# Mutations at the interface of an antibody Fv with a YopX domain protein

The target was a YopX protein domain-containing protein from Flavobacteriia: MTLPDEKRFRLRKDERVVGYMRQLGKESYFFSKDSFWWTGRKIQYEQIDEWTGYFDKNRSPIYEWDIIHFKVDPDGQSEEGVVLWESNQKRFVIRKVREAIHFPFETDGLQLFDQRQLEVFSYLFINPELIDDLGLSDS

The starting Fv, numbered sequentially along each chain, was: VH: EVQLVQSGAEVKKPGSSVKVSCKASGGSFSDSIINWVRQAPGQGLEWMGGIPLEYNLINYAQKFQGRVTITADESTSTAYMELSSLRSEDTAVYFCARAPMIPPFASDIWGQGTMVTVSS VL: QSVLTQPPSASGTPGLRVTISCSGSSSNTDDYIFNWYQHLPGTAPKLLIHSDNKRASGVPDRFSGSKSGTSASLAISGLQSEDEADYYCAAGDESLKAWVFGGGTKLTVL

The predicted pose of the binder on its target:
Amino acid sequence: MTLPDEKRFRLRKDERVVGYMRQLGKESYFFSKDSFWWTGRKIQYEQIDEWTGYFDKNRSPIYEWDIIHFKVDPDGQSEEGVVLWESNQKRFVIRKVREAIHFPFETDGLQLFDQRQLEVFSYLFINPELIDDLGLSDS
Amino acid sequence: EVQLVQSGAEVKKPGSSVKVSCKASGGSFSDSIINWVRQAPGQGLEWMGGIPLEYNLINYAQKFQGRVTITADESTSTAYMELSSLRSEDTAVYFCARAPMIPPFASDIWGQGTMVTVSS
Amino acid sequence: QSVLTQPPSASGTPGLRVTISCSGSSSNTDDYIFNWYQHLPGTAPKLLIHSDNKRASGVPDRFSGSKSGTSASLAISGLQSEDEADYYCAAGDESLKAWVFGGGTKLTVL
């Protein structure tokens, strides 16, 4: 079954994105960052960011470590959050930047945000001050 | 059971344009690359360009750059290829083909082909 | 001046084995992942082999693919008259940002 076993990753060397990887079972497939064509060869990387399975309003994939604008209420104010993996619940969450509050992307199979409520605008790995402030530097 | 159904044969004059459609039935184009490949009489297969639909990043073969336009409409599951400034050497059968993003370029579903004849 | 070179023709005897070669002409082709297509005139091409050596769904195991360096090979064992067709190797090329085809090999079954 392909869907439950597939994982998608953004590949980095520290602050620089070097490509993407899709993993299906034991097989890994590498894609260049510039054209999204299969490269044929393994891309060398130091870190990986897992895809949440969701897209933002611009149809950009939302990865672990993304900083996003999000709306809890579709008609409400936009807020800022960091996309993180919540190990104890084995799920991706949006953690508000200035508060210890988080929201899952889904609960009991029900998606909590329409993609139009989400927008990637930055990344935690290019915001070192925010990493330190949030206590997330122990990766 | 995805099938690709292409628009019908066309006869065109030199200097005009042709737009060929490619509609998916029995499924959607998601997580796919749609490629356009042609074969002139007595010639081999020739890639014209492709569009990975999830990312909407279009690549054209250099030979056709500036003359070919590839588009897709996800709401109707239809891809299009338009070739302009037609010449007699553009007489060919034009195929659309779907490949999954994984493995890439493994085009496992092909349209039936569209004959385009360019004659004066 | 194709990046991928195939012999223009090949022939084989029913029941025996035939091999069709596909040779890369540049160092970029070391990284190619080869696919093979069967093309019968008047029909659409059919995927036979993807990922160098993996058969597509519904392709008999008498078709096999292999890769060595910049070269790929399609082998057909137990050759049948219905195998008479054109055969193309193909690969994606990141530096050209293109899907490249070999020139094709017309296989005759005698």
């Amino acid at each position: 079954m392909t869907l439950p076993d597939e994982k998608r990753f953004r590949l980095r060397k520290d602050e620089r994105v070097v490509g993407y990887m899709r993993q299906l079972g034991k097989e890994s497939y590498f894609f260049s960052k510039d054209s999204f064509w299969w490269t044929g060869r393994k891309i060398q990387y130091e870190q990986i960011d897992e895809w949440t399975g969701y897209f933002d309003k611009n149809r950009s994939p939302i990865y672990e470590w993304d900083i996003i604008h999000f709306k809890v209420d579709p008609d409400g104010q936009s807020e800022e959050g960091v996309v993180l993996w919540e190990s104890n619940q084995k799920r991706f969450v949006i953690r508000k930047v200035r508060e210890a509050i988080h929201f899952p992307f889904e609960t009991d199979g029900l998606q909590l945000f329409d993609q139009r409520q989400l927008e990637v605008f930055s990344y935690l790995f290019i915001n070192p001050e925010l990493i330190d402030d949030l206590g997330l530097s122990d990766s | 059971e995805v099938q690709l159904v292409q628009s019908g044969a066309e006869v065109k004059k030199p200097g005009s344009s042709v737009k060929v459609s490619c509609k998916a039935s029995g499924g959607s184009f998601s997580d796919s690359i749609i490629n356009w490949v042609r074969q002139a009489p007595g010639q081999g297969l020739e890639w014209m360009g492709g569009i990975p639909l999830e990312y909407n990043l279009i690549n054209y073969a250099q030979k056709f750059q500036g003359r070919v336009t590839i588009t897709a409409d996800e709401s109707t599951s239809t891809a299009y290829m338009e070739l302009s400034s037609l010449r007699s050497e553009d007489t060919a059968v034009y195929f659309c083909a779907r490949a999954p993003m994984i493995p890439p370029f493994a085009s496992d579903i092909w349209g039936q082909g569209t004959m385009v004849t360019v004659s004066s | 001046q194709s990046v991928l070179t195939q012999p223009p023709s090949a022939s084989g005897t029913p029941g025996l084995r035939v091999t069709i070669s596909c040779s890369g002409s540049s160092s970029n082709t070391d990284d190619y992942i080869f696919n093979w297509y069967q093309h019968l005139p008047g029909t659409a091409p059919k995927l036979l082999i993807h990922s160098d050596n993996k058969r597509a769904s519904g392709v008999p195991d008498r078709f096999s693919g292999s890769k060595s360096g910049t070269s790929a090979s399609l082998a057909i064992s137990g050759l049948q008259s219905e195998d008479e067709a054109d055969y193309y190797c193909a690969a994606g090329d990141e530096s050209l940002k293109a899907w490249v085809f070999g020139g094709g090999t017309k296989l005759t079954v005698l």

Every structure and outcome described here came from computational prediction, and none from an assay.

## The heavy chain around target Arg8, Arg22 and Trp37

The first variant combined heavy D31N and N59S. Heavy Asp31, in CDR-H1, had formed salt bridges with target Arg8 and Arg22 while lying near the like-charged Glu6; heavy Asn59, in CDR-H2, had no steady contact. The pair was predicted to be harmless but no improvement, so the starting design remained the parent, the best design so far. Heavy Asn31 hydrogen-bonded to target Arg22, heavy Ser59 met target Trp37, and heavy Glu54 lost target Phe55. Relief of charge repulsion may have offset the missing salt bridges.

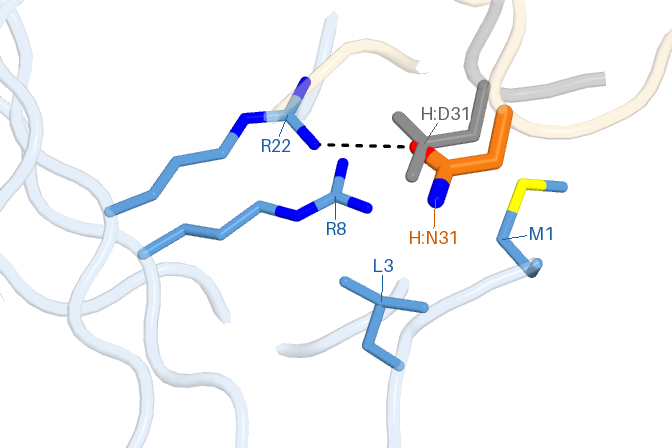
Heavy D31N is shown with the old side chain in gray, the new one in orange, and target Met1, Leu3, Arg8 and Arg22 in blue. The close-ups each come from a single predicted structure, whose polar contacts are dashed; the discussion ignores those that don't recur across predictions.

Heavy E54W and P104M were made together. In CDR-H2, Glu54 had paired with target Arg8 and rested against Phe55, whereas Pro104 in CDR-H3 had no consistent partner. Predicted affinity fell, and the Fv could not be placed on the target with confidence. Losing the salt bridge was one plausible cause and loosening CDR-H3 another.

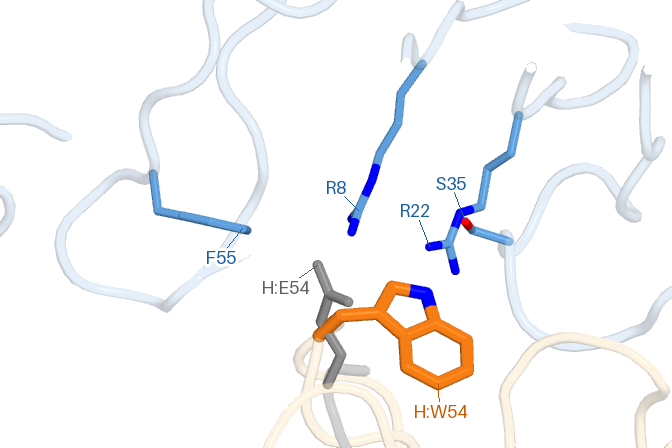
Heavy E54W is shown with target Arg8, Arg22, Ser35 and Phe55.

Heavy Y55A and I102Q replaced a CDR-H2 tyrosine that lay against target Pro61 and a CDR-H3 isoleucine that lay against target Arg22 and Tyr29. The combination was predicted to be harmful. No reliable complex emerged; both mutations reduced nonpolar surface, and either could have been responsible.

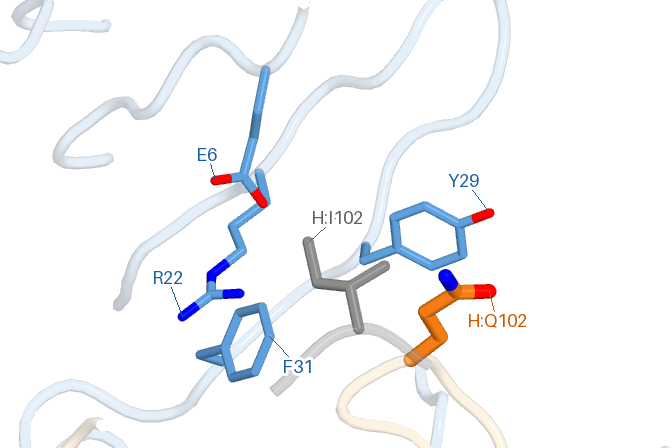
Heavy I102Q is shown with target Glu6, Arg22, Tyr29 and Phe31.

Heavy G50V added a side chain at a CDR-H2 position with no steady target contact. Predicted affinity was essentially unchanged, and the parent was retained. The valine reached target Phe36 and Trp37, while heavy Glu54 and Tyr55 took over target Arg22 from heavy Asp31. The salt bridge from heavy Glu74 to target Arg59 was among the contacts lost, so gains and losses apparently balanced.

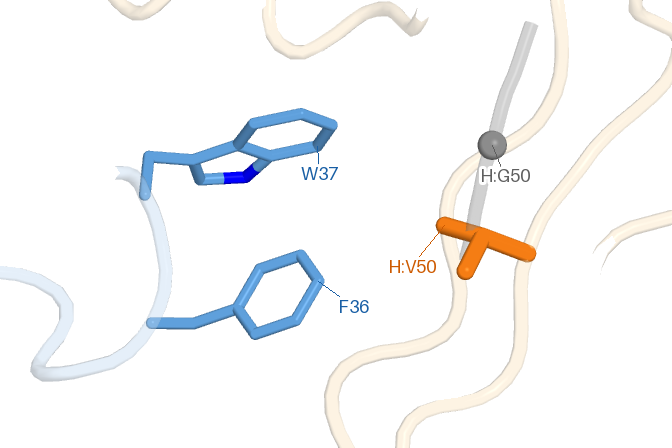
Heavy G50V is shown with target Phe36 and Trp37.

Heavy Y55F and I102N altered the same residues that had covered target Pro61, Arg22 and Tyr29. Predicted affinity dropped, and the binding geometry was uncertain. A polar asparagine seemed more disruptive than the removal of a tyrosine hydroxyl, although neither mutation was examined alone.

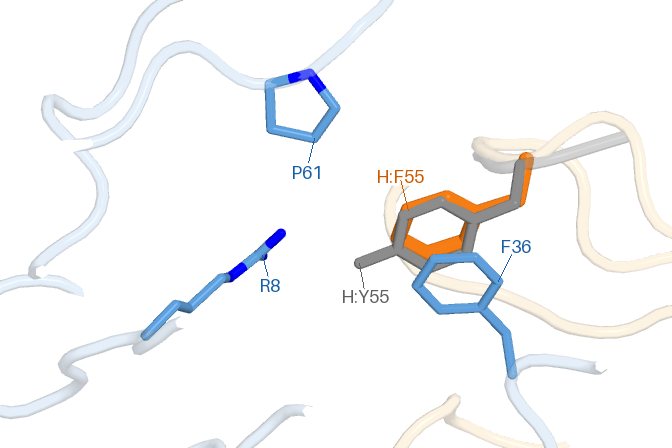
Heavy Y55F is shown with target Arg8, Phe36 and Pro61, with the variant laid onto the parent's pose.

## CDR-H3 and the target strands bearing Arg22 and Tyr29

Heavy I102W put a large aromatic group in place of the isoleucine touching target Arg22 and Tyr29. It was predicted to be harmful. With no dependable model of the complex, crowding by the indole ring could only be suspected.

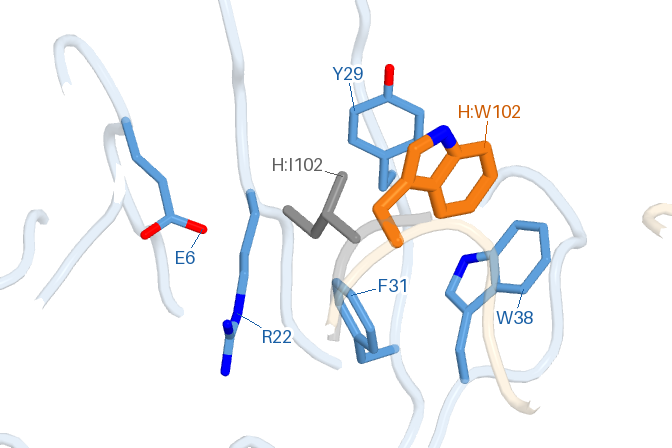
Heavy I102W is shown with target Glu6, Arg22, Tyr29, Phe31 and Trp38.

Heavy P103S changed the neighbouring proline, which only grazed target Tyr29. Predicted affinity fell, and no convincing arrangement was found. So faint a contact hardly explained the result; the proline may instead have maintained the shape of the loop.

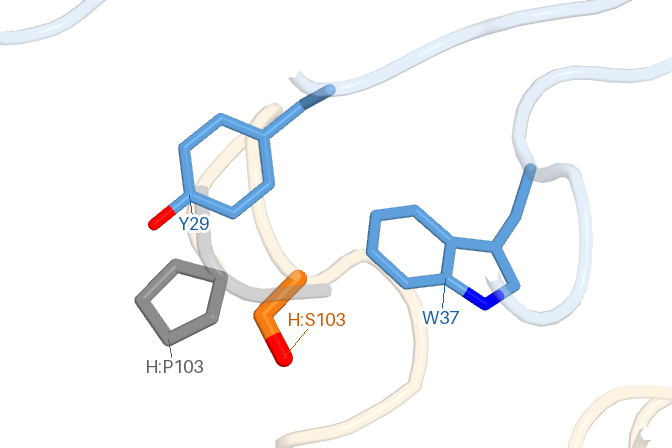
Heavy P103S is shown with target Tyr29 and Trp37.

In heavy I102P, proline replaced the side chain resting on target Arg22 and Tyr29. The mutation was predicted to be harmful and left the Fv's placement unresolved. Proline's shorter reach and restricted backbone probably suited this position poorly.

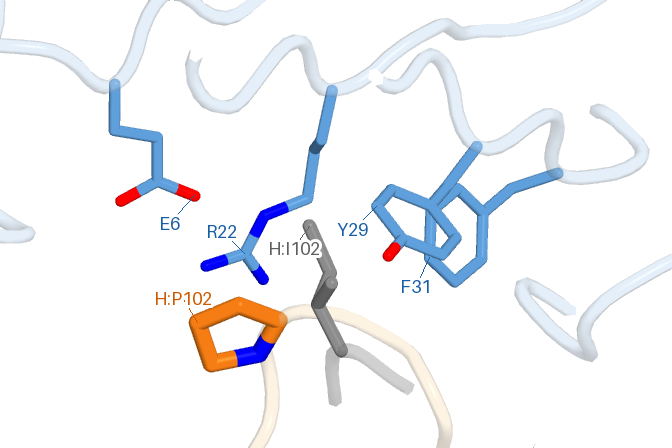
Heavy I102P is shown with target Glu6, Arg22, Tyr29 and Phe31, with the variant laid onto the parent's pose.

Heavy I102L moved the branch point of that same side chain, which contacted target Arg22 and Tyr29. Predicted affinity rose, and this variant became the parent. Leucine kept both contacts and added target Leu3, while light Ile33 gained target Thr39. Branching one carbon farther from the backbone probably let the same nonpolar volume fit the surface more closely.

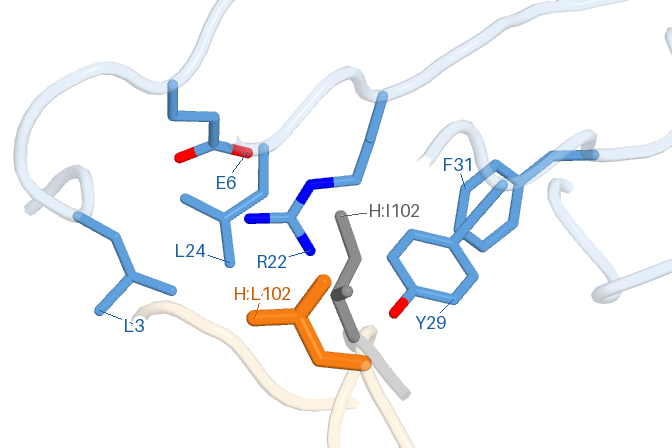
Heavy I102L is shown with target Leu3, Glu6, Arg22, Leu24, Tyr29 and Phe31.

Heavy L102F exchanged the leucine, now against target Leu3, Arg22 and Tyr29, for phenylalanine. Predicted affinity fell sharply, and no trustworthy complex was obtained. Together with the tryptophan result, this suggested a site that accommodated a branched aliphatic group better than a rigid aromatic ring.

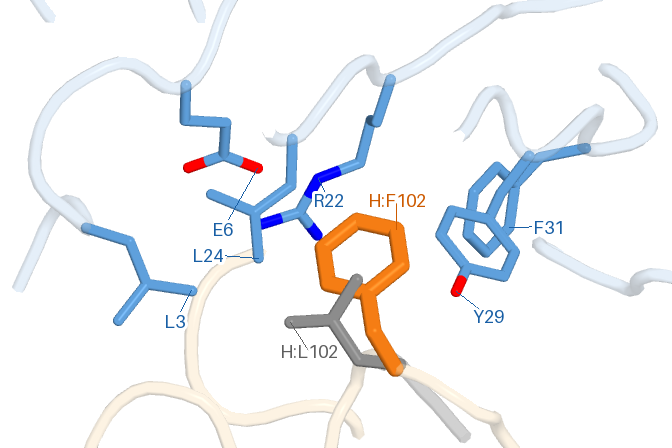
Heavy L102F is shown with target Leu3, Glu6, Arg22, Leu24, Tyr29 and Phe31.

Heavy L102F was then paired with light E94D. The leucine had those same target partners, and Glu94 in CDR-L3 had touched target Ser32. This variant was predicted to be very harmful, again without a well-defined binding mode. Shortening the light-chain acid evidently did not compensate for the phenylalanine.

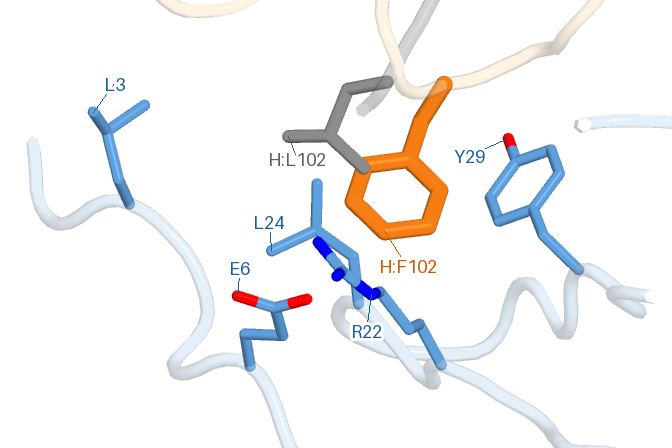
Heavy L102F is shown with target Leu3, Glu6, Arg22, Leu24 and Tyr29.

Heavy P103L replaced a proline that, in the current parent, sat against target Tyr29. Predicted affinity declined. The leucine merely brushed target Trp38, and heavy Met101 lost both its backbone hydrogen bond to target Arg22 and its contact with Phe31, although other heavy residues gained contacts with target Phe36 and Trp37. That serine and leucine both fared worse pointed to a conformational role for proline.

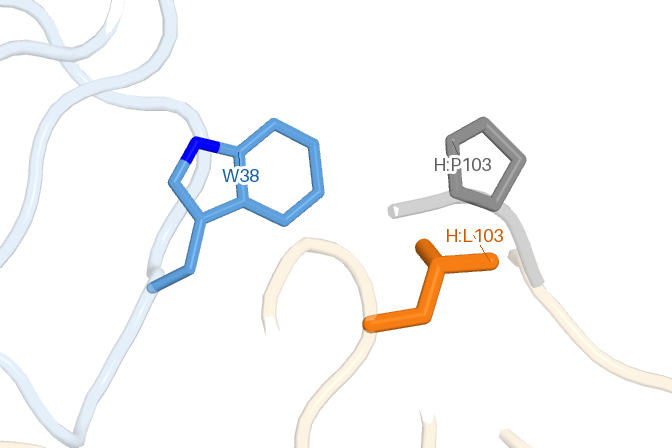
Heavy P103L is shown with target Trp38, with the parent laid onto the variant's pose.

## CDR-H2 and the target loops bearing Phe36 and Arg59

Heavy N56P changed an asparagine that lay against target Asn58, hydrogen-bonded to its backbone, and shared a main-chain hydrogen bond with target Arg59. The mutation was predicted to be harmful. Proline contacted target Ser60 instead, and light Ile33 lost target Thr39. Having neither a side-chain amide nor a backbone NH, proline was probably unable to sustain the polar pairing between the loops.

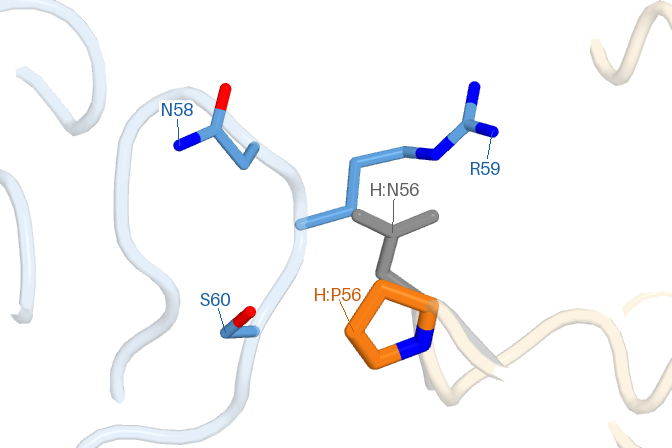
Heavy N56P is shown with target Asn58, Arg59 and Ser60.

Heavy L53Y and L57K came next. Heavy Leu53 had hydrogen-bonded through its backbone to target Arg59, and heavy Leu57 had leaned on target Phe36. The pair was predicted to be helpful, and both were carried forward. The tyrosine preserved the backbone bond, while the lysine only skimmed target Asp34 and Phe36. Heavy Ile33 and Pro52 now met target Phe36, though heavy Asp31 approached the like-charged target Glu6. Repacking around the phenylalanine, or a positive charge near target Asp34, may have helped, but neither mutation could be credited alone.

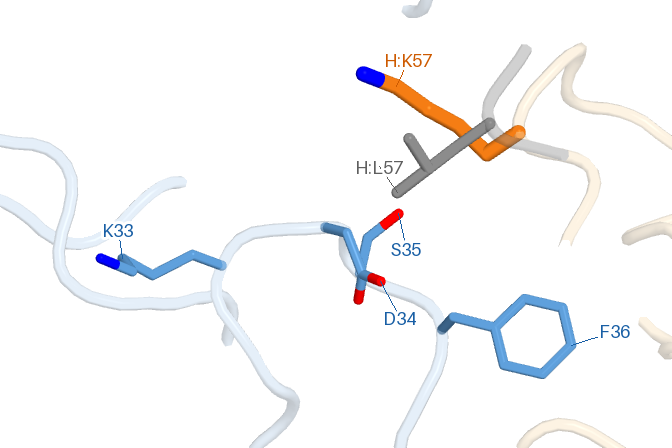
Heavy L57K is shown with target Lys33, Asp34, Ser35 and Phe36.

Heavy E54L removed a glutamate that, in this parent, hydrogen-bonded to the backbone of target Met1 and, through its own backbone, to target Arg59. Predicted affinity fell. Leucine made only marginal contact with either residue. As the earlier tryptophan-containing variant had also hinted, these polar surroundings seemed to favor a carboxylate over a hydrophobic group.

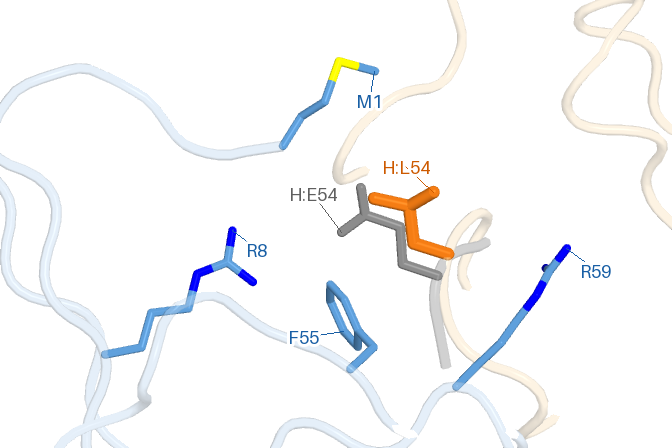
Heavy E54L is shown with target Met1, Arg8, Phe55 and Arg59.

Heavy P52L substituted leucine for the proline adjoining target Phe36. Predicted affinity rose markedly, making this variant the parent. Leucine kept that contact, and its neighbours gained others: heavy Tyr53 settled against target Arg59, heavy Tyr55 reached target Ser35, and heavy Asn56 gained a hydrogen bond to target Arg59. Some contacts of CDR-H3 with target Arg22 were lost, as was that of light Ser51 with target Trp38. Releasing the proline's constraint may have allowed CDR-H2 to seat itself better.

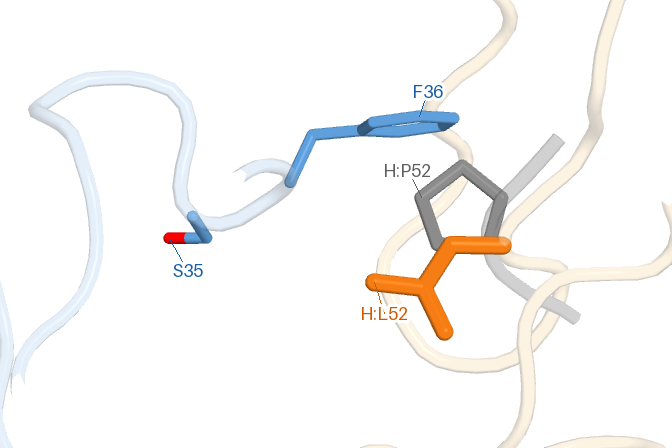
Heavy P52L is shown with target Ser35 and Phe36.

## CDR-H3 and the target's aromatic cluster

Heavy F105G deleted a ring that had nestled among target Tyr29, Phe31 and Trp38. It was predicted to be harmful, and the parent was kept. Glycine made no lasting contact, and the loop's other contacts shifted: heavy Leu102 traded target Leu24 for Arg22, and heavy Pro104 replaced Pro103 against target Tyr29. These adjustments presumably could not make up for the lost aromatic packing.

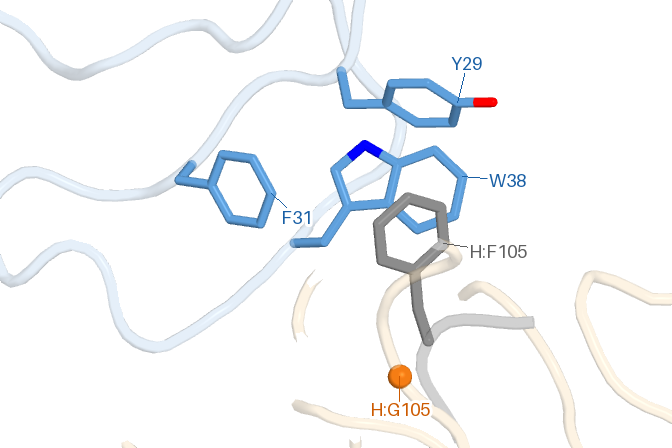
Heavy F105G is shown with target Tyr29, Phe31 and Trp38.

## The interface as a whole

The best design carried heavy P52L, L53Y, L57K and I102L. Its interface was modelled with confidence, and its predicted affinity was far above that of the starting Fv.

Its sequence was: VH: EVQLVQSGAEVKKPGSSVKVSCKASGGSFSDSIINWVRQAPGQGLEWMGGILYEYNKINYAQKFQGRVTITADESTSTAYMELSSLRSEDTAVYFCARAPMLPPFASDIWGQGTMVTVSS VL: QSVLTQPPSASGTPGLRVTISCSGSSSNTDDYIFNWYQHLPGTAPKLLIHSDNKRASGVPDRFSGSKSGTSASLAISGLQSEDEADYYCAAGDESLKAWVFGGGTKLTVL

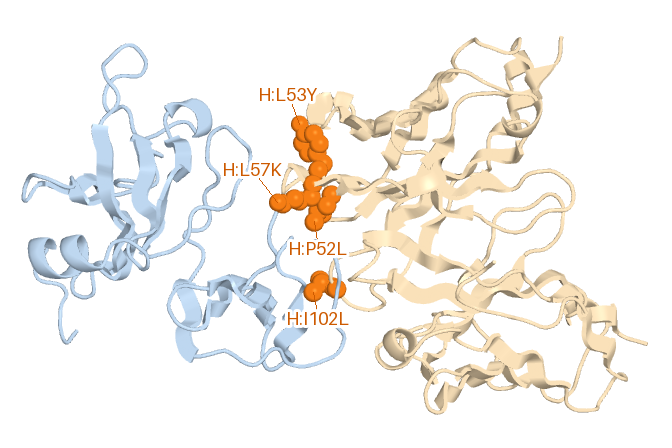
The whole final complex is shown with the target in pale blue, the binder in pale orange, and the side chains that differ from the start as orange spheres.

On the target's strands, the predictions favored a closely fitted, nonpolar CDR-H3: leucine at heavy 102 against target Leu24 and Tyr29, proline at heavy 103, and an aromatic ring at heavy 105 among target Tyr29, Phe31 and Trp38. Heavy Met101 covered target Arg22 and Phe31, while heavy Trp47 and light Trp99 flanked target Trp37, although these binder positions were never varied.

Against the target's loops, the predictions favored a CDR-H2 that combined packing with polar bonds: leucine at heavy 52 on target Phe36, glutamate at heavy 54 opposite target Arg8, and asparagine at heavy 56 along target Asn58 and Arg59. Support for heavy Tyr53, Tyr55 and Lys57 came only from paired mutations.

The changes to avoid, by these predictions, were aromatic residues, proline and probably polar amides at heavy 102, replacement of heavy Pro103, hydrophobic residues at heavy 54, proline at heavy 56, and removal of the ring at heavy 105.